Substitutions in a nanobody modelled against 5-hydroxyisourate hydrolase

The target, 5-hydroxyisourate hydrolase from Candidatus Kentron sp. LFY (possibly one domain of the protein): MMNISVHILDMADGRGATEVPIRLEREISPGQSIVVFVGITLPDGRRMDLLPKKAPMGIYRMIIDSGAYFARRDIVARFPRILITFRADQDVNYHLPVYIGPHAFQTYRGS

The starting nanobody, a 112-residue VHH: EVQLVESGGGLVQAGGSLRLSCVASGIISYEGALAWYRQPPGNERDWVATIQGDVTMYADSVKGRFTVSRDNAKNTLYLQMNSLEPEDTATYYCWDWDNQIWGQGTLVTVSS

The predicted pose of the binder on its target:
């Protein structure tokens, strides 16, 4: 069954970025999206099963509030929000590893 | 298996208030995300508010008007809705991310 998971890691120490606010949206038409998930990462930086069962395939956008995470550490992040748009068009789990730093971020499809 | 039951919906005049309740029949995780969603007639479900631990988060369209809260002793999630407008008309659902379950929904109708 198709689903989406994320693992946010702090570039400085390679550990999970805890309590990072995230939002997942699905595009339903050009310029229109609905919000599918809003929450925070767990202590290990992970959030599994972001979609309810039988969620439709389509274009999804993850919004990561990196600024809030670094602000708690007294750091002003160059990238206060990170937006990742991706296509979920197969009946698989889409895992997104995301490394965050104050001046850089990196992601790739991990599965 | 956990079950969620919403209540408190009804017909209300614009500008009015309602409090919705969602009672869980099993253990809900403090660290898990519990949320309110709403489905306006003819539309998809859209997120309204989340509570996870002590953190609350709100859709822009309801911020300042709605308050989500939890009573752990009663296994109950609440949504206090103030300053209701006709566009708030929808079936409201509670959602438990850890258990991947929806409640049955409670209808809120806001008349002008």
């Amino acid at each position: 069954m198709m689903n989406i998971s994320v693992h946010i890691l702090d570039m400085a120490d390679g550990r999970g970025a805890t309590e990072v606010p995230i939002r997942l949206e699905r595009e339903i038409s050009p310029g229109q999206s609905i919000v599918v998930f809003v929450g925070i990462t767990l202590p290990d930086g992970r959030r599994m099963d972001l979609l309810p069962k039988k969620a439709p395939m389509g274009i999804y956008r993850m919004i990561i509030d990196s600024g809030a995470y670094f602000a708690r550490r007294d750091i002003v992040a160059r990238f206060p929000r990170i937006l990742i748009t991706f296509r979920a068009d197969q009946d698989v789990n889409y895992h997104l590893p995301v490394y965050i730093g104050p001046h850089a971020f990196q992601t790739y499809r991990g599965s | 298996e956990v079950q969620l039951v919403e209540s408190g919906g009804g017909l209300v005049q614009a500008g009015g208030s309602l409090r919705l309740s969602c009672v869980a029949s099993g253990i809900i995780s403090y660290e898990g995300a519990l949320a309110w969603y709403r489905q306006p007639p003819g539309n998809e479900r859209d997120w309204v508010a989340t509570i996870q631990g002590d953190v609350t988060m709100y859709a822009d369209s309801v911020k300042g008007r709605f308050t989500v809260s939890r009573d752990n002793a009663k296994n109950t999630l609440y949504l206090q809705m103030n300053s209701l407008e006709p566009e708030d008309t929808a079936t409201y659902y509670c959602w438990d991310w850890d258990n991947q379950i929806w409640g049955q929904g409670t209808l809120v109708t806001v008349s002008s």

The site centres on the target strand from V35 to I40, with E19 on another strand and R47 leading into the D49 to K53 loop. At the start, the binder's framework Y37 and CDR2 residues T50 and Q52 hydrogen-bond to the backbone of target V36, V38 and I40, respectively. Binder W47 and M57 cover hydrophobic parts of that strand, while W95, W97 and Q100 in CDR3 meet the loop. Numbering runs sequentially along each chain and follows no antibody scheme. All structures and outcomes here are computed predictions, and none has been verified by experiment.

1. Against the starting design, G53R/V55Y likely wins on predicted binding. In CDR2, G53 had no lasting contact and V55 only grazed target I40. Now R53 forms a salt bridge with target E19, Y55 hydrogen-bonds to the same glutamate, and both lie against I40. Long side chains with polar tips plausibly suit a carboxylate next to a hydrophobic residue, though neither substitution can take the credit alone. A salt bridge from binder E44 to target R26 is lost, but this mutant becomes the running best.

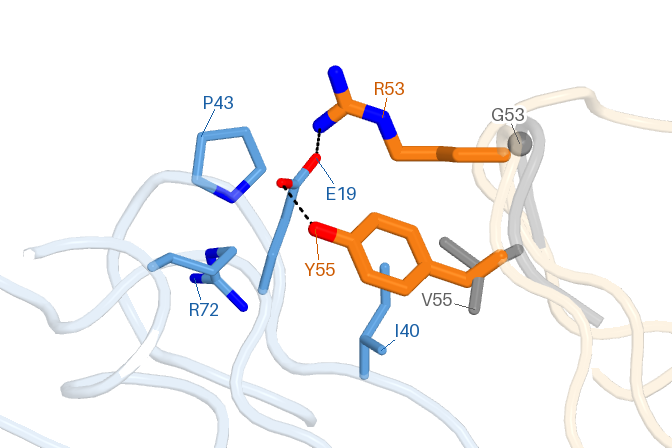
G53R/V55Y near target E19, I40, P43 and R72, with old side chains in gray, new ones in orange and target residues in blue. The close-ups each come from a single predicted structure, whose polar contacts are dashed; the text goes by what most predictions agree on, which may be fewer bonds.

2. E31K/Y55F is worth a look, because it is predicted to impair binding. Binder E31, in CDR1, only brushed target L42 and R47, and the lysine finds no regular partner. F55 still rests against target E19 and I40 but lacks the hydroxyl that bonded to E19. That missing bond is a reasonable explanation, although reversing a charge near R47 could also contribute. Neither change is kept.

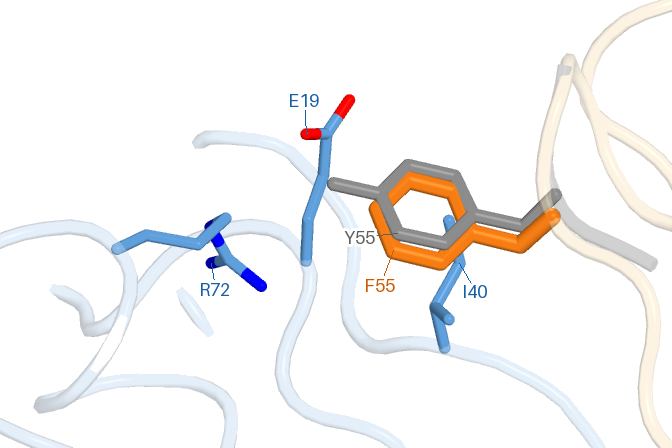
Y55F beside target E19, I40 and R72.

3. Here's what T50N/R53Y does to this binder: it sharply lowers predicted affinity. The model cannot place the mutant reliably, so there are no new contacts to read. Binder T50 had bonded to the backbone of target V38 and leaned on that valine, and R53 had paired with target E19. Tyrosine cannot form that salt bridge, and asparagine is more polar than threonine, so either could be responsible. Both are discarded.

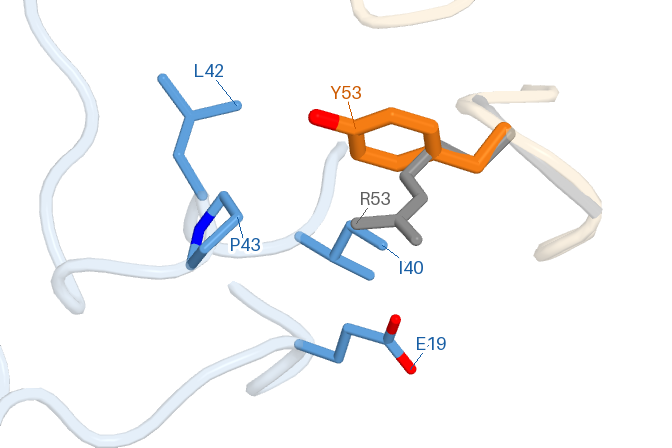
R53Y with target E19, I40, L42 and P43.

4. After A33N, the binder is predicted to bind tighter. The CDR1 alanine made only glancing contact with target F37, V38 and R47, whereas the asparagine hydrogen-bonds to the backbone of V38. Binder T50 gives up its own bond to that backbone, and W97 loses contact with target V36. Since this substitution stands alone, I infer that a short amide at 33 serves the strand better than the earlier arrangement. N33 joins the running best.

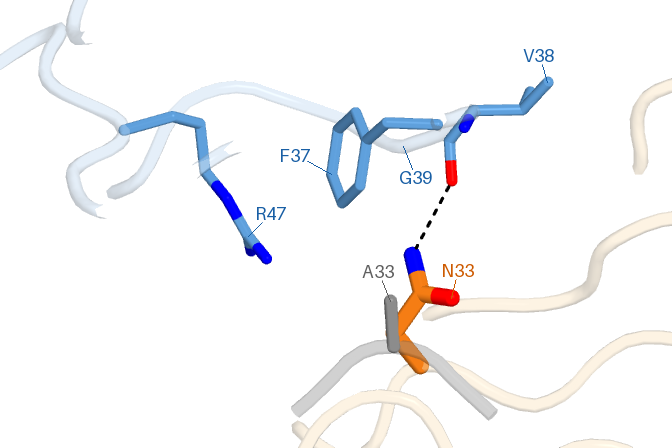
A33N beside target F37, V38, G39 and R47.

5. Against the running best, R53Y/Y55R likely loses on predicted binding, and by a wide margin. The swap removes the salt bridge from binder R53 to target E19, along with the hydrogen bonds from Y55 to E19 and, by this stage, target R72. No dependable complex emerges. Arginine at 55 might be repelled by R72, but R53Y also appeared in mutant 3 and may be the common problem. The original order stays.

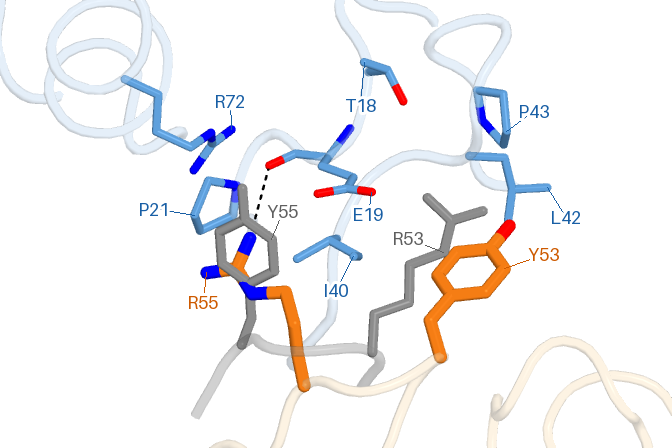
R53Y/Y55R among target E19, P21, I40, L42, P43 and R72.

6. N33W is worth a look, because it is predicted to impair binding severely. The asparagine's bond to the target V38 backbone is removed, and the model no longer settles on a binding mode. Alanine was tolerated here without that bond, so the likelier cause is an indole too large for the space beside the strand. N33 is retained.

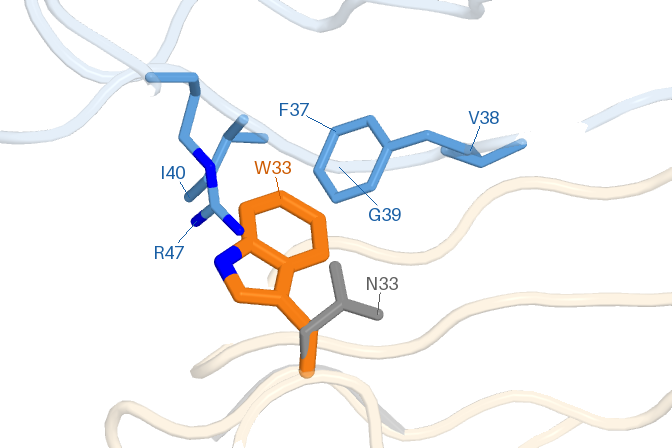
N33W laid onto the earlier design's pose, near target F37, V38, G39, I40 and R47.

7. Here's what T50D/Q52W does to this binder: it cuts predicted affinity drastically. Binder T50 lay against target V38, while Q52 touched target I40 and bonded to its backbone. The mutant's placement is too uncertain to interpret. A carboxylate against a valine and a bulky ring against the strand both look unfavorable, but their effects cannot be separated, and neither goes forward.

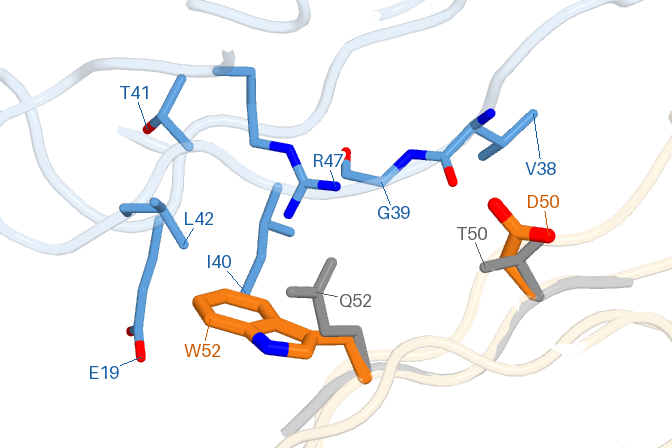
T50D/Q52W superimposed on the earlier pose, with target V38, G39, I40 and R47.

8. After Q52R/Q100D, the binder is expected to bind far more loosely. Binder Q52 held the target I40 backbone, while Q100 in CDR3 by now only skimmed target P52 and K53. There is no trustworthy structure for this mutant either. Charge offers a possible reason, since R52 would sit near target R47 and D100 near target D49. The running best is unchanged.

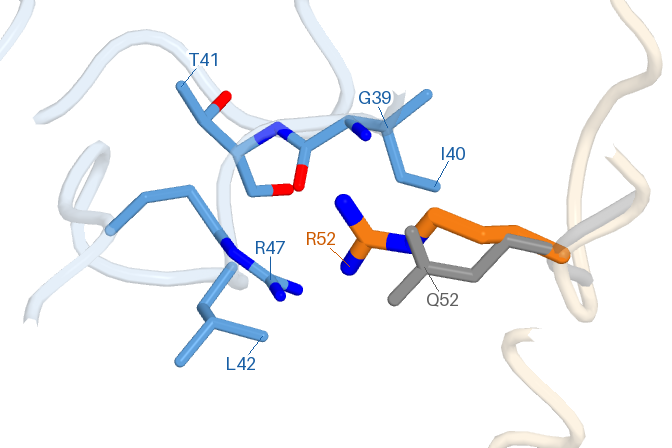
Q52R placed on the earlier pose, near target G39, I40, L42 and R47.

9. Against the running best, Q52D/Q100K likely wins on predicted binding. Binder D52 preserves the contact and backbone bond with target I40, adds contact with G39, and forms a salt bridge with R47. K100 replaces a marginal contact with a hydrogen bond to the target D49 backbone and lies along K53. Binder W95 picks up target P52, W97 shifts from L51 and P52 toward R47 and the L50 backbone, and Y55 loses its bond to R72. Set beside mutant 8, this suggests the site prefers a negative charge at 52, a positive one at 100, or both. The pair is carried forward.

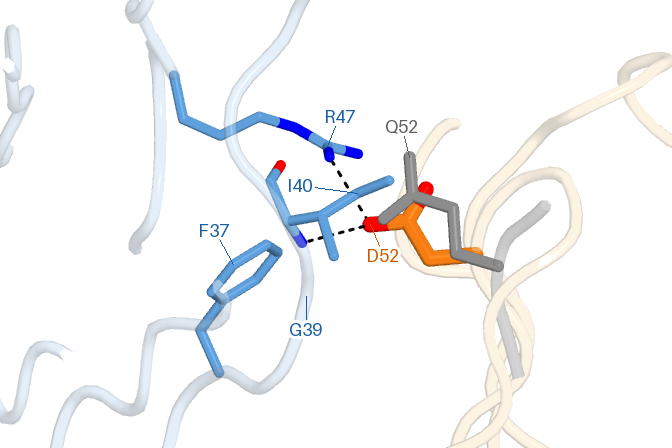
Q52D beside target F37, G39, I40 and R47.

10. N33T/D52E is worth a look, because it is expected to weaken binding. Binder T33 bonds to target R47 instead of the V38 backbone. E52 keeps the R47 salt bridge and the I40 contacts but no longer sits against G39. Binder Y55 regains target R72, while W95 loses P52 and K100 loses its bond to D49. Preserving the charge is not enough here, perhaps because the shorter aspartate fits more closely or because the V38 bond matters. N33 and D52 remain.

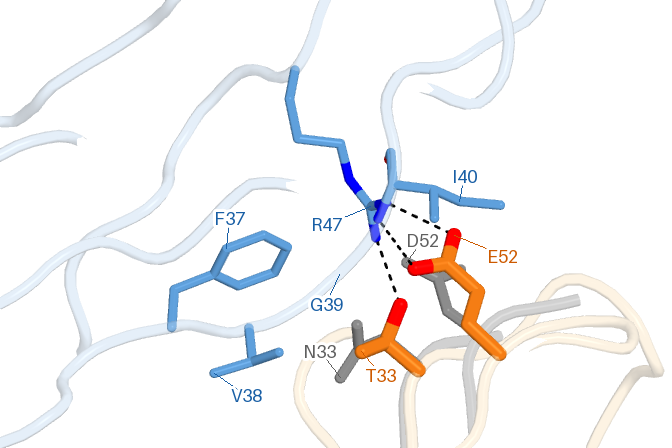
N33T/D52E with target F37, V38, G39, I40 and R47.

11. Here's what M57F/W97N does to this binder: it raises predicted affinity. In CDR2, M57 covered target V38 and G39, and the phenylalanine extends that coverage to P21 and I40. In CDR3, W97 touched target F37, R47, D49 and L50, whereas N97 keeps only F37. Binder N33 also gains contact with F37, and E44 leaves target I34. A flat ring over a hydrophobic patch is the easier gain to rationalize, and the contacts do not show whether shrinking 97 helps or is merely tolerated. Both enter the running best.

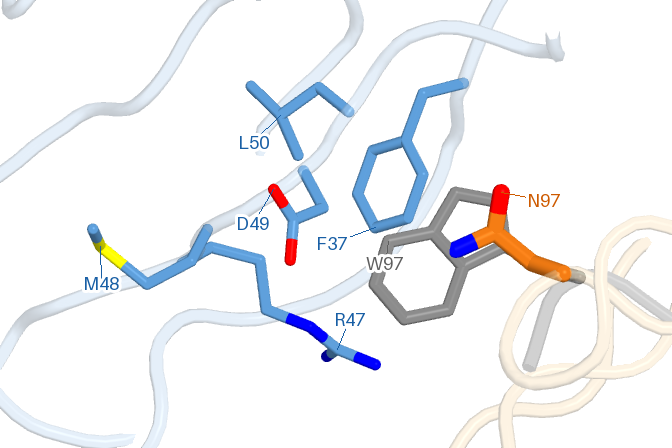
W97N near target F37, R47, M48, D49 and L50.

12. After D52N/N97L, the binder is predicted to bind much more loosely. Asparagine keeps the shape of binder D52 but removes the charge that paired with target R47, and leucine replaces the amide that lay against target F37. The model finds no convincing arrangement for the complex. Position 97 has already accommodated a large hydrophobic residue, so I suspect the lost charge, without being able to isolate it. Both are dropped.

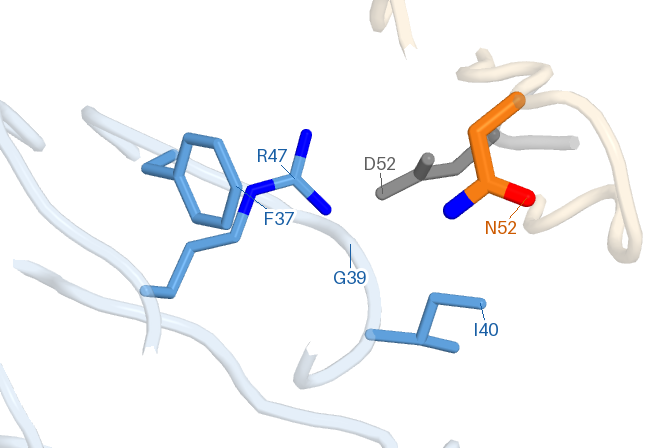
D52N overlaid on the earlier pose, beside target F37, G39, I40 and R47.

13. Against the running best, D52N/F57W likely loses heavily on predicted binding. Binder N52 only grazes target I40, with neither the backbone bond nor the R47 salt bridge. W57 still covers target V38, G39 and I40 but misses P21. Binder R53 and Y55 lose some packing, K100 loses a bond it had acquired to the target L51 backbone, and D54 comes unfavorably close to target E19. New framework contacts with target R26 and I34 do not compensate. A second large loss involving D52N strengthens the case for aspartate, and the mutant is set aside.

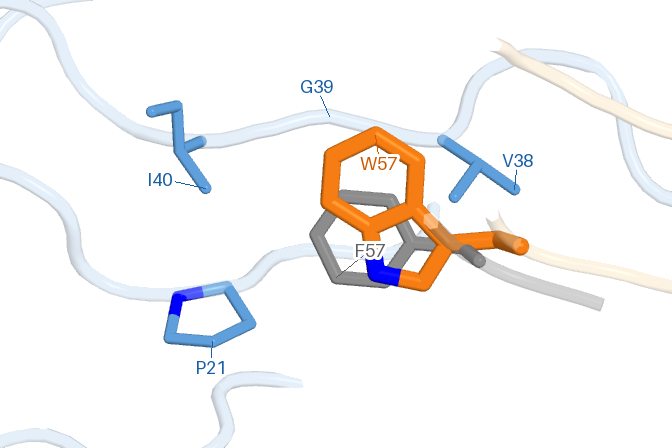
F57W over target P21, V38, G39 and I40.

14. D52L/Y55P is worth a look, because it is predicted to impair binding greatly. Binder L52 still touches target G39 and I40, but its side chain can form neither a hydrogen bond nor a salt bridge. P55 abandons the tyrosine's contacts with target E19 and I40, and may also distort CDR2. Binder N33, R53 and F57 each lose packing, while the framework again gains target R26 and I34. Hydrophobic contact apparently cannot replace these polar anchors, and neither substitution survives.

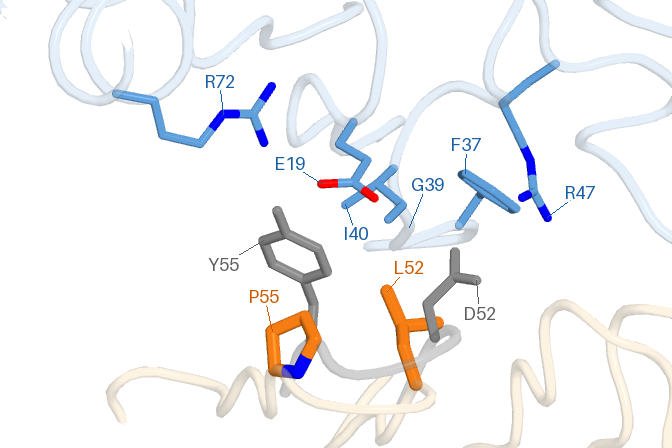
D52L/Y55P with target E19, G39, I40, R47 and R72.

15. Here's what T50L/R53I does to this binder: it lowers predicted affinity substantially. Binder L50 touches target V38 as threonine did, and I53 touches target I40 as arginine did; R53 no longer shows its E19 salt bridge in the running best. The visible damage is elsewhere, as binder Y37 loses its bond to the target V36 backbone, N33 leaves F37 and D52 loses packing against I40. The larger leucine may push the strand away, but the local contacts do not settle the cause. T50 and R53 stay.

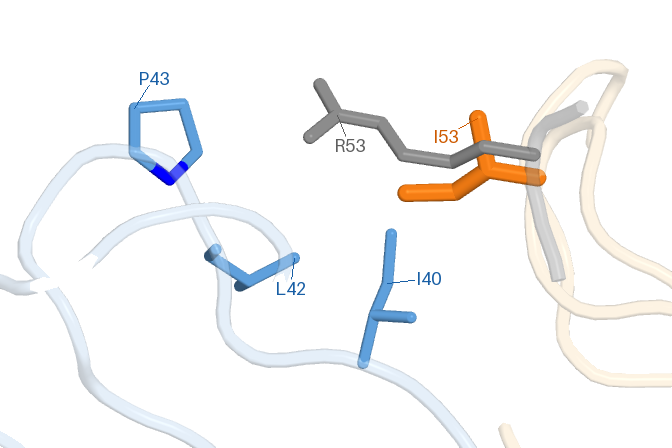
R53I near target I40, L42 and P43.

16. After T50S, the binder is expected to bind about as before. Serine maintains the contact with target V38, and nothing else changes. The threonine methyl therefore seems dispensable, consistent with a position that mainly needs to be small. With no clear gain, the running best keeps T50.

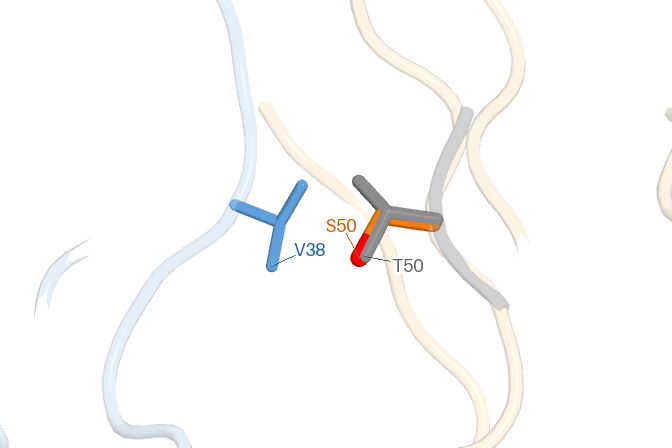
T50S against target V38.

17. Against the running best, F57M/K100M likely loses on predicted binding. Binder M57 retains target V38, G39 and I40 but does not reach P21. M100 rests against target L51 and P52, giving up the lysine's bonds to the D49 and L51 backbone and its contact with K53. Binder Y37, N33 and W95 also lose contacts, while E44 regains target I34 and Y55 regains R72. Both the ring and the amine probably contribute, though this pair cannot apportion the loss. F57 and K100 are kept.

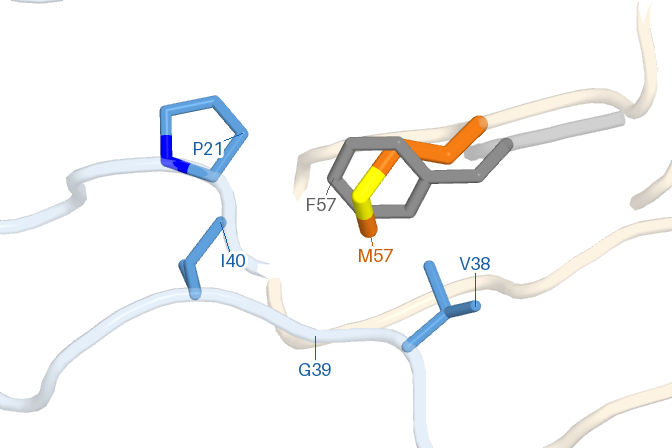
F57M over target P21, V38, G39 and I40.

18. D52G/Y55V is worth a look, because it is predicted to weaken binding markedly. Binder G52 has only faint contact with target E19 and I40, and the R47 salt bridge and I40 backbone bond are gone. The binder shifts, so that V55 still touches E19 and I40, and residues 53 to 55 bond to E19 through backbone atoms. Binder N33 moves to target I40, and both N33 and Y37 lose their bonds to the strand. The new arrangement seems a poor exchange for the old one, and it is not adopted.

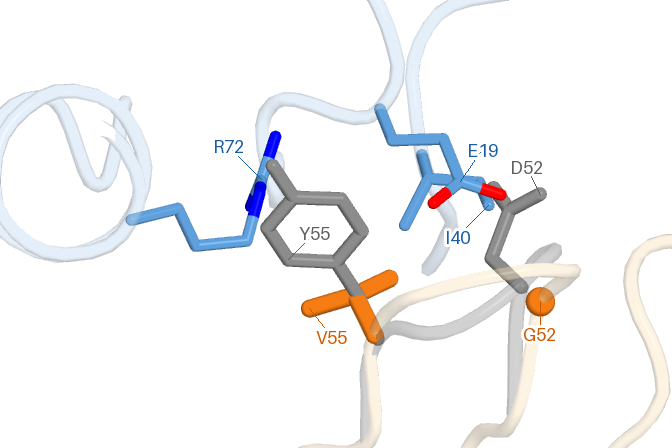
D52G/Y55V near target E19, I40 and R72, with the old binder laid onto the new pose.

The best design overall is mutant 11, which carries A33N/Q52D/G53R/V55Y/M57F/W97N/Q100K. It is predicted to bind far better than the start, and its interface is modelled with confidence.

Its sequence: EVQLVESGGGLVQAGGSLRLSCVASGIISYEGNLAWYRQPPGNERDWVATIDRDYTFYADSVKGRFTVSRDNAKNTLYLQMNSLEPEDTATYYCWDNDNKIWGQGTLVTVSS

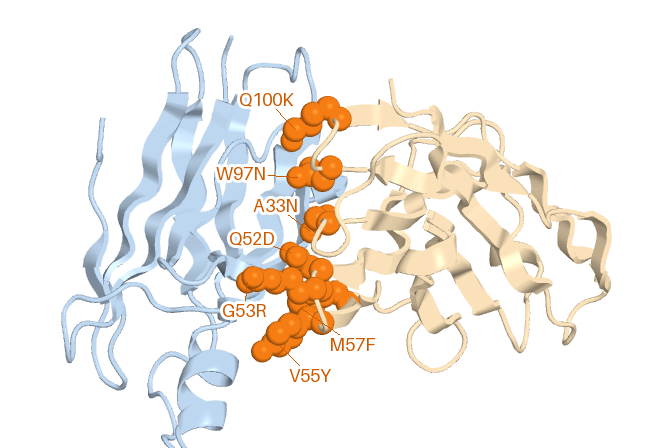
The whole final complex, with the target in pale blue, the binder in pale orange and side chains that differ from the start as orange spheres.

The predictions favor a binder that hydrogen-bonds along the backbone of the target's V35 to I40 strand while covering its hydrophobic side chains. Binder Y37 takes target V36, a compact amide at 33 takes V38, and an aspartate at 52 takes I40 while pairing with R47. Around these, the model favors W47 over target V35 and V38, a small threonine or serine at 50, and phenylalanine at 57 reaching P21. Tyrosine at 55 supplies a ring for target I40 and a hydroxyl for E19, with R53 alongside on I40. At the target loop, lysine at 100 bonds to the D49 and L51 backbone and W95 meets P52, while asparagine suffices at 97 against F37.

The clearest thing to avoid is a bulky ring at 33. On the evidence of paired substitutions, the predictions also disfavor replacing the aspartate at 52, putting a larger or charged residue at 50, exchanging R53 for tyrosine or isoleucine, and giving up the hydroxyl at 55 or the amine at 100.